# Shaping a minibinder against a Eubacteriales sigma factor

The binder covered a largely helical surface of a sigma factor from Eubacteriales, where aromatic and aliphatic side chains lay among acidic and other polar residues. All structures and binding effects here were computed, not measured, and may be mistaken.

Target sequence: MGYSQSALVEGIKNKDVLAYEYMINKYTKTIYCLAYNILCQSLNREDIEECVSDVFLDAWVKINDFDQEKGNFRTWLLILTKCKALIYKRKKVLQMLLLSKD

Starting 93-residue minibinder: MEEMLERMRELFRKSKNRDVRKFYYIVRAAFELWENQPLDREPSIPTVKAIITAFERMISYLKEKGESKELVEELEKEKEYFEKILEKLKEEQ

Modelled complex:
Amino acid sequence: MGYSQSALVEGIKNKDVLAYEYMINKYTKTIYCLAYNILCQSLNREDIEECVSDVFLDAWVKINDFDQEKGNFRTWLLILTKCKALIYKRKKVLQMLLLSKD
Amino acid sequence: MEEMLERMRELFRKSKNRDVRKFYYIVRAAFELWENQPLDREPSIPTVKAIITAFERMISYLKEKGESKELVEELEKEKEYFEKILEKLKEEQ
């Protein structure tokens, strides 16, 4: 049950659940490490893991935005991870600001 | 269906088991397909099959571990709903 990058990307474009499962198995550690590095001083482990869940859903939804000619799939996933993690960080900053308005 | 997803999210947040988290991600992906289907046409056969596969994998895992019998029953009920939809779609072809 191994996938080349092109087969994996095509499987996700076709909404093949087995391809999605393979992506999760292959990339969870990498994605978690980046999200942790961005969020560890702001959020607890459970919220960071929820961010990882959102990254995989983003990849599933946005797979047609991936262009193999411009980069590799791993790099694209890390870009999605950085973007999602910064959204989570911004939400935390806003939450703290609203709580400080007494 | 939303209530089942929330129970699965609670299981996901409490569990350190990678398989539980993986199958939660898979079921979320299936729900996204269902919720984003065009309202003015029937769901596609591949979409319905993907949803059924997601439930089958989660059900198989939970049964193997002997965990969450109530969730398994709910998942099987939801899977049967989609299986009936699939049957109707195949009859129309």

The binder's second helix lay across the target's Tyr20, Ile24, Phe56 and Trp60, flanked by salt bridges from its first and third helices. Each step made substitutions in the current lead, initially this starting design.

## 1. R21I+L33R+A50Y

Let's talk about R21I+L33R+A50Y, which was predicted to hurt binding badly. Binder Leu33 had rested against target Lys15 and Trp60, binder Arg21 had met target Glu49, and binder Ala50 had grazed target Lys15 and Val17. The variant could not be placed reliably, so charge repulsion by Arg33 and crowding by Tyr50 were only possibilities.

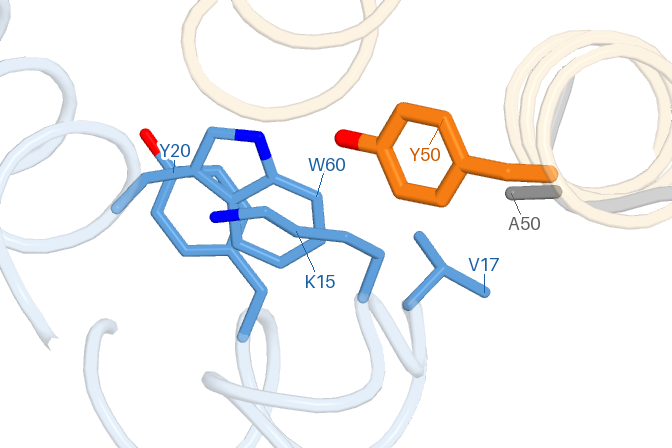
A50Y is shown with the old side chain gray, the new one orange, and target Lys15, Val17, Tyr20 and Trp60 blue. In every panel, a dashed line is a polar contact in that particular model; some don't hold up in repeat predictions, and the text doesn't count them.

## 2. Y25F+A29Q

The Y25F+A29Q variant was modelled as binding far less tightly than the current lead. Binder Tyr25 had covered target Ile24, Ser53 and Phe56, while binder Ala29 had nestled against target Tyr20 and Trp60, its backbone hydrogen-bonded to the latter. No dependable arrangement emerged, perhaps because glutamine needed more room than alanine.

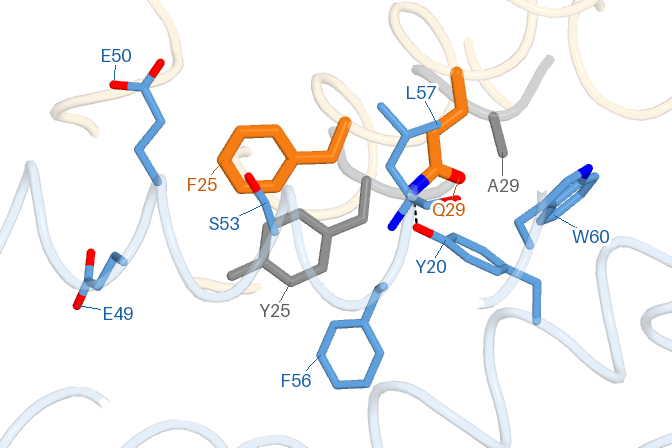
Y25F+A29Q is shown with target Tyr20, Ser53, Phe56 and Trp60.

## 3. F23Y+Y25F+L33E

This step evaluated F23Y+Y25F+L33E and gave a much looser predicted binder. Binder Phe23 had only brushed target Glu21, whereas binder Tyr25 and Leu33 had covered hydrophobic surface. Losing the Tyr25 hydroxyl was common to this step and the previous one, but with no trustworthy complex the cause stayed open.

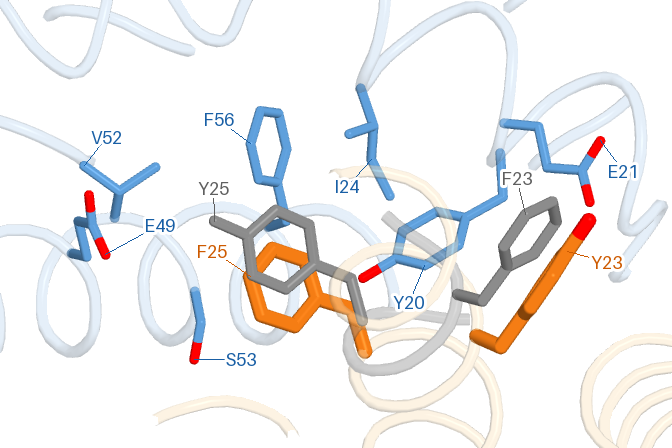
F23Y+Y25F is shown with target Glu21, Ile24, Ser53 and Phe56.

## 4. R9D+R28G+R57H

Consider R9D+R28G+R57H, which greatly weakened predicted binding. The binder's Arg9, Arg28 and Arg57 had formed salt bridges with the target's Glu50, Asp54 and Glu21, respectively. The variant's placement was uncertain, plausibly because it shed positive charges facing an acidic surface and added a negative one.

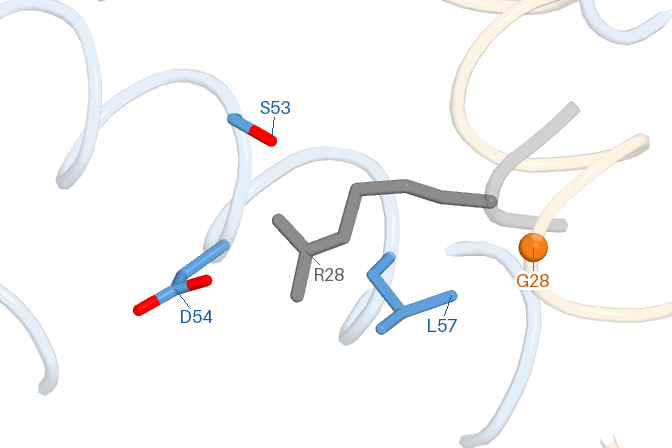
R28G, with the variant overlaid on the earlier design's pose, is shown with target Ser53, Asp54 and Leu57.

## 5. Y25M+P46K+S68A

The complex with Y25M+P46K+S68A was predicted to be tighter, and this variant became the current lead. Binder Met25, flexible and nonpolar, kept tyrosine's contacts with target Ile24 and Ser53, though not Phe56. Binder Lys46 reached target Asn14, where proline had made no lasting contact, and binder Phe12 gained target Ser53. Binder position 68 stayed off the interface. Better fit or longer reach could have explained the gain.

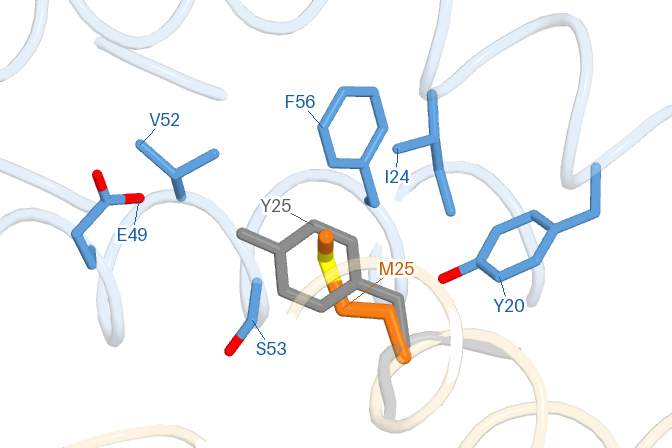
Y25M is shown with target Ile24, Ser53 and Phe56.

## 6. M25T+A29Y

Next came M25T+A29Y, computed to be a far looser binder than the current lead. No convincing complex formed. Threonine may have been too short to replace binder Met25 against target Ile24 and Ser53, and tyrosine too bulky to replace binder Ala29 against target Tyr20 and Trp60.

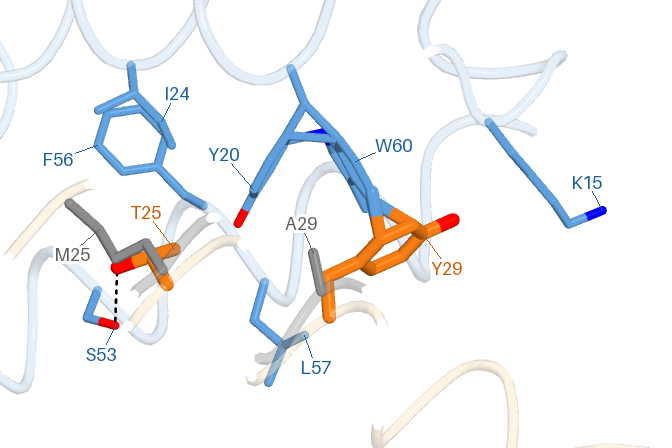
M25T+A29Y is shown with target Tyr20, Ile24, Ser53 and Trp60.

## 7. L11V+A30P+R57M

Let's turn to L11V+A30P+R57M, which sharply reduced predicted binding. Binder Arg57 had paired with target Glu21, but uncharged methionine merely grazed target Val17. Binder Pro30 newly brushed target Val17 and Trp60, and binder position 11 remained out of contact. Binder Arg9 and Phe12 also lost their hold on target Glu50, and Phe12 on target Glu49, suggesting a disturbance that reached the first helix.

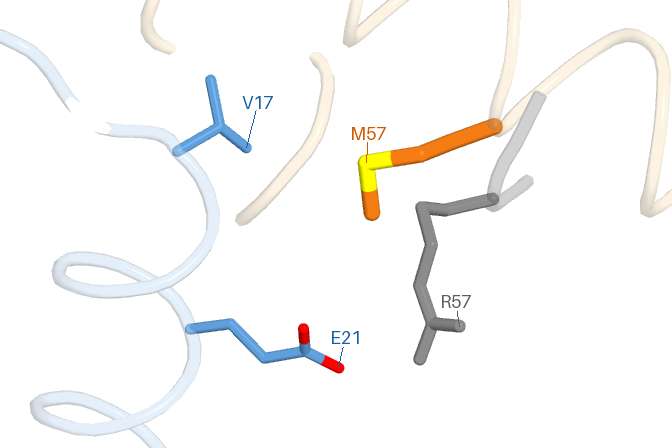
R57M is shown with target Val17 and Glu21.

## 8. K22T+L33D

The K22T+L33D variant was expected to bind less tightly than the current lead. Binder Thr22 retained target Ile24 but lost lysine's salt bridge to target Glu21 and hydrogen bond to target Asn25. Binder Asp33 kept leucine's packing and added a salt bridge to target Lys15 and a hydrogen bond to target Trp60. The losses apparently outweighed these additions.

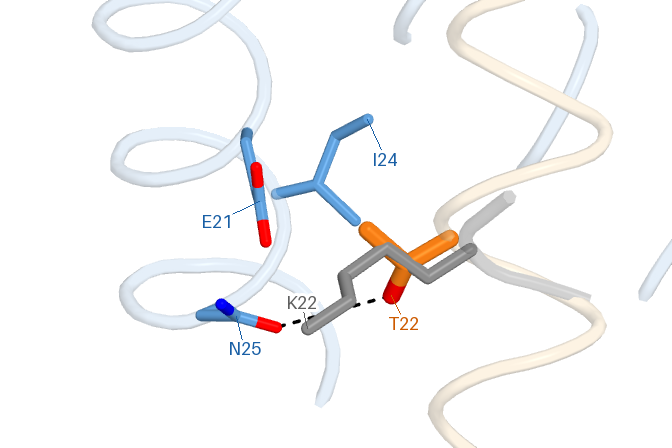
K22T is shown with target Glu21, Ile24 and Asn25.

## 9. F12Y+K22R

Evaluating F12Y+K22R gave a much looser binder in the prediction. Binder Phe12 had lain against target Glu49, Glu50 and Ser53, and tyrosine exchanged all that for a hydrogen bond to the Glu49 backbone. Binder Arg22 preserved the polar links to target Glu21 and Asn25 but left target Ile24. Polar bonds seemed a poor replacement for close packing here.

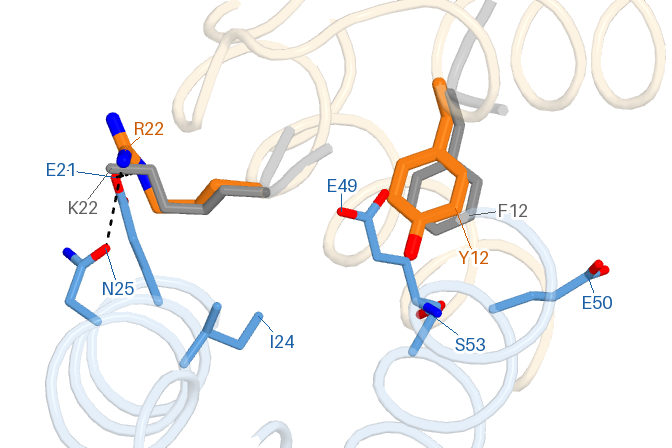
F12Y+K22R is shown with target Glu21, Ile24, Glu49 and Glu50.

## 10. K22Y+A29L

Take K22Y+A29L, which severely hurt computed binding. The variant had no reliable position on the target. Tyrosine removed the charge that binder Lys22 had offered target Glu21, and leucine probably crowded target Tyr20 and Trp60, where binder Ala29 had fitted.

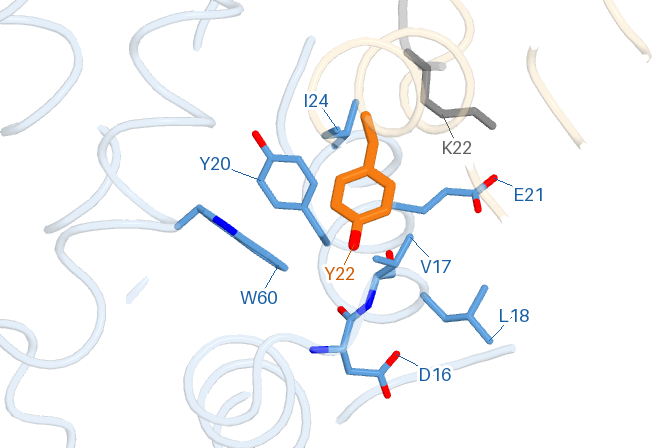
K22Y, with the variant overlaid on the earlier design's pose, is shown with target Tyr20, Glu21 and Ile24.

## 11. A29L+L33K+T53V

The complex with A29L+L33K+T53V was predicted to be far weaker than the current lead's. Its geometry was unresolved, but it again enlarged binder Ala29 and, as in step 1, put a positive charge at a position facing target Lys15. Either could have hurt, as could replacing binder Thr53, which had touched target Val17.

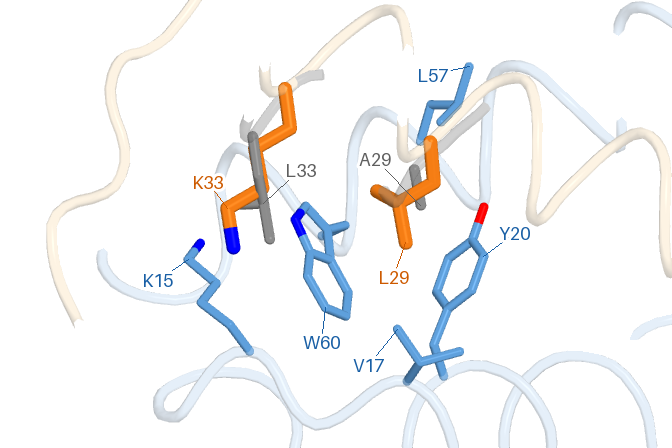
A29L+L33K is shown with target Lys15, Tyr20 and Trp60.

## 12. A30P+L33E+P43M

This step evaluated A30P+L33E+P43M, a far tighter predicted binder that became the current lead. Where leucine had offered only packing, binder Glu33 formed a salt bridge with target Lys15 and a hydrogen bond with target Trp60. From previously unengaged positions, binder Pro30 met target Trp60 and binder Met43 met target Lys15.

Binder Lys46 and Ala50 also gained contacts around this patch. In exchange, binder Lys22 and Ala29 lost their hydrogen bonds, and binder Glu32 left target Val61. Both L33E and A30P had appeared in poor variants, so their value likely depended on the surrounding sequence.

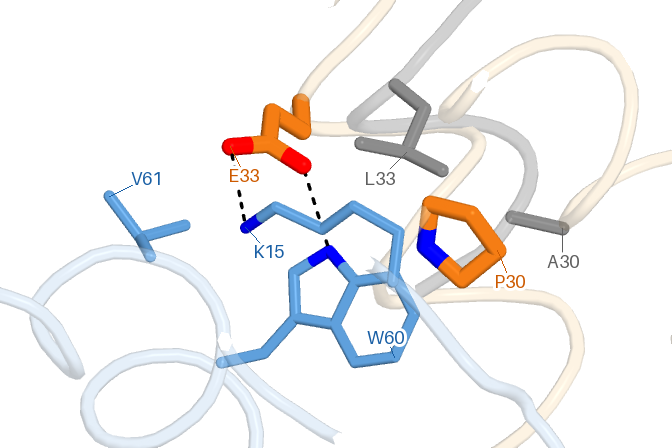
A30P+L33E is shown with target Lys15, Trp60 and Val61.

## 13. R21K+Q37Y

Let's talk about R21K+Q37Y, which helped predicted binding and gave the new current lead. Binder Lys21 kept arginine's salt bridge to target Glu49 without its close approach to the like-charged target Arg45. In a binder loop, Tyr37 settled against target Val61, which glutamine had only skimmed. Less repulsion, added hydrophobic contact or both may have helped.

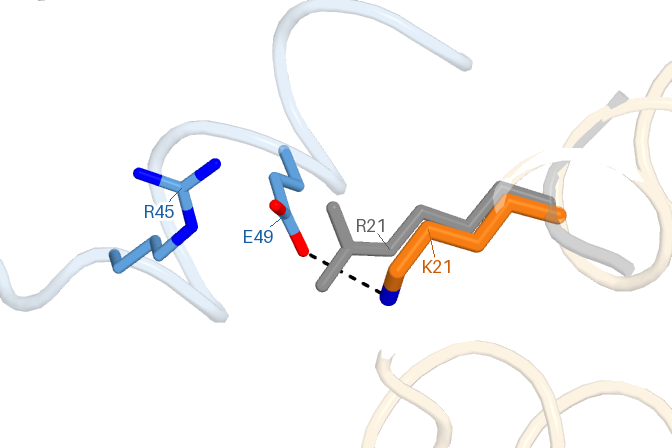
R21K is shown with target Arg45 and Glu49.

## 14. E2Y+R7E+E73K

The E2Y+R7E+E73K variant was modelled as binding about as tightly as the current lead and was not kept. These positions in the binder's first and fourth helices had no persistent target contact before or after, which probably explained why even charge reversals were tolerated.

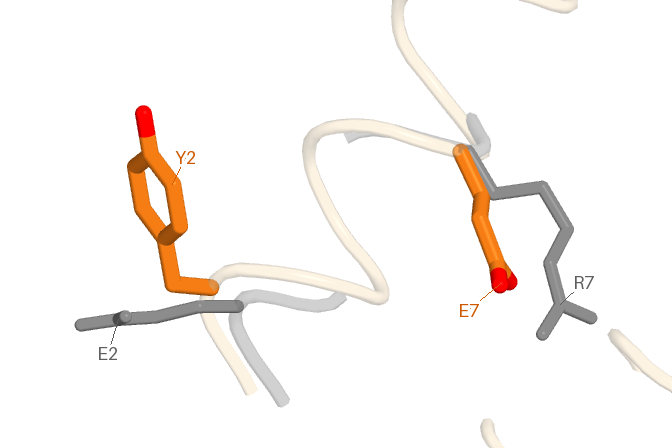
E2Y+R7E is shown with no target residue near enough to draw.

## 15. K21R+M25F+E33L

Next came K21R+M25F+E33L, a looser predicted binder than the current lead. Binder Leu33 still touched target Lys15 and Trp60 but lacked glutamate's polar bonds, a plausible cause. Binder Arg21 kept the salt bridge to target Glu49 but not the packing, and binder Phe12 lost target Glu50. Binder Phe25 added target Val52 to methionine's partners, which by now included target Phe56, apparently without making up the difference.

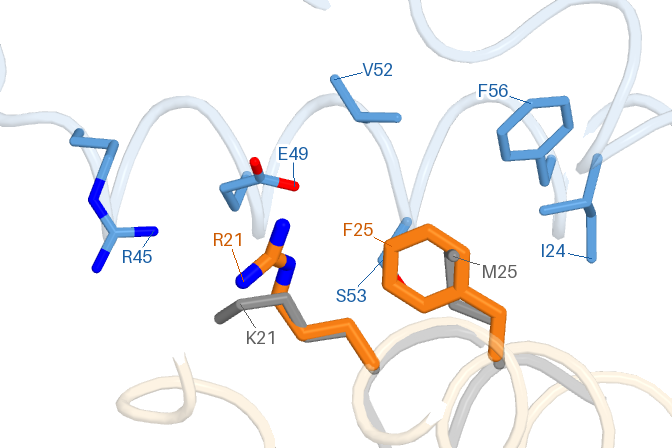
K21R+M25F is shown with target Ile24, Arg45, Glu49, Val52 and Phe56.

## 16. F23Y+T47V

Consider F23Y+T47V, which left predicted binding essentially unchanged and was not carried forward. Binder Tyr23 came just within reach of target Glu21, and binder Val47 sat against target Lys15, which threonine had only grazed. These peripheral contacts seemed to add little.

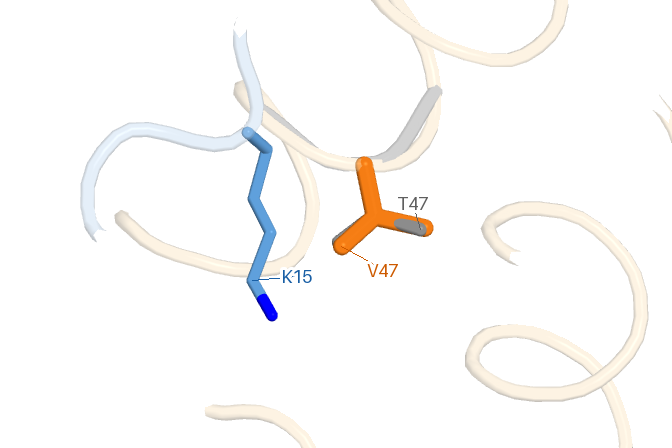
T47V is shown with target Lys15.

## What the target wanted

The best design came from step 13 and was predicted to bind far better than the start. It carried R21K+Y25M+A30P+L33E+Q37Y+P43M+P46K+S68A.

Final sequence: MEEMLERMRELFRKSKNRDVKKFYMIVRAPFEEWENYPLDREMSIKTVKAIITAFERMISYLKEKGEAKELVEELEKEKEYFEKILEKLKEEQ

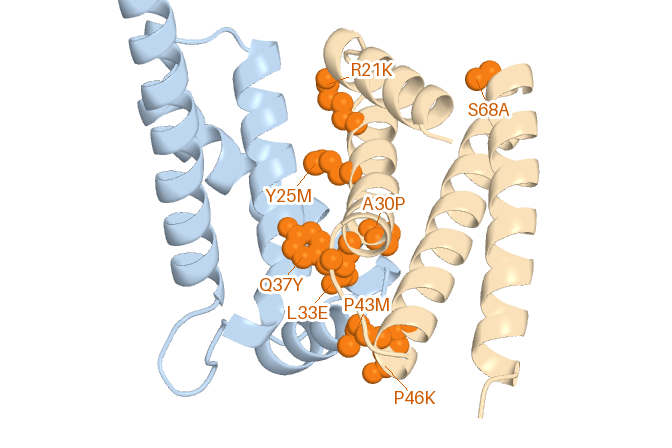
The final complex is shown with the target pale blue, the binder pale orange and the side chains that differ from the start as orange spheres.

Substitutions always came in groups, so preferences at single positions remained inferences. The predictions favored positive binder side chains facing the target's acids: Arg9 and Arg13 at Glu50, Lys21 at Glu49, Arg28 at Asp54, and Lys22 and Arg57 at Glu21. They also favored nonpolar packing from binder Phe12 and Met25, and a small residue, alanine, at binder position 29. Around the target's Asn14, Lys15, Trp60 and Val61, they preferred the binder's acidic Glu33 supported by Pro30, Tyr37, Met43 and Lys46.

In the binder, the predictions argued against enlarging Ala29, placing a positive charge at position 33, removing the charges at positions 9, 22, 28 and 57, or giving up the packing of Phe12 and Lys22.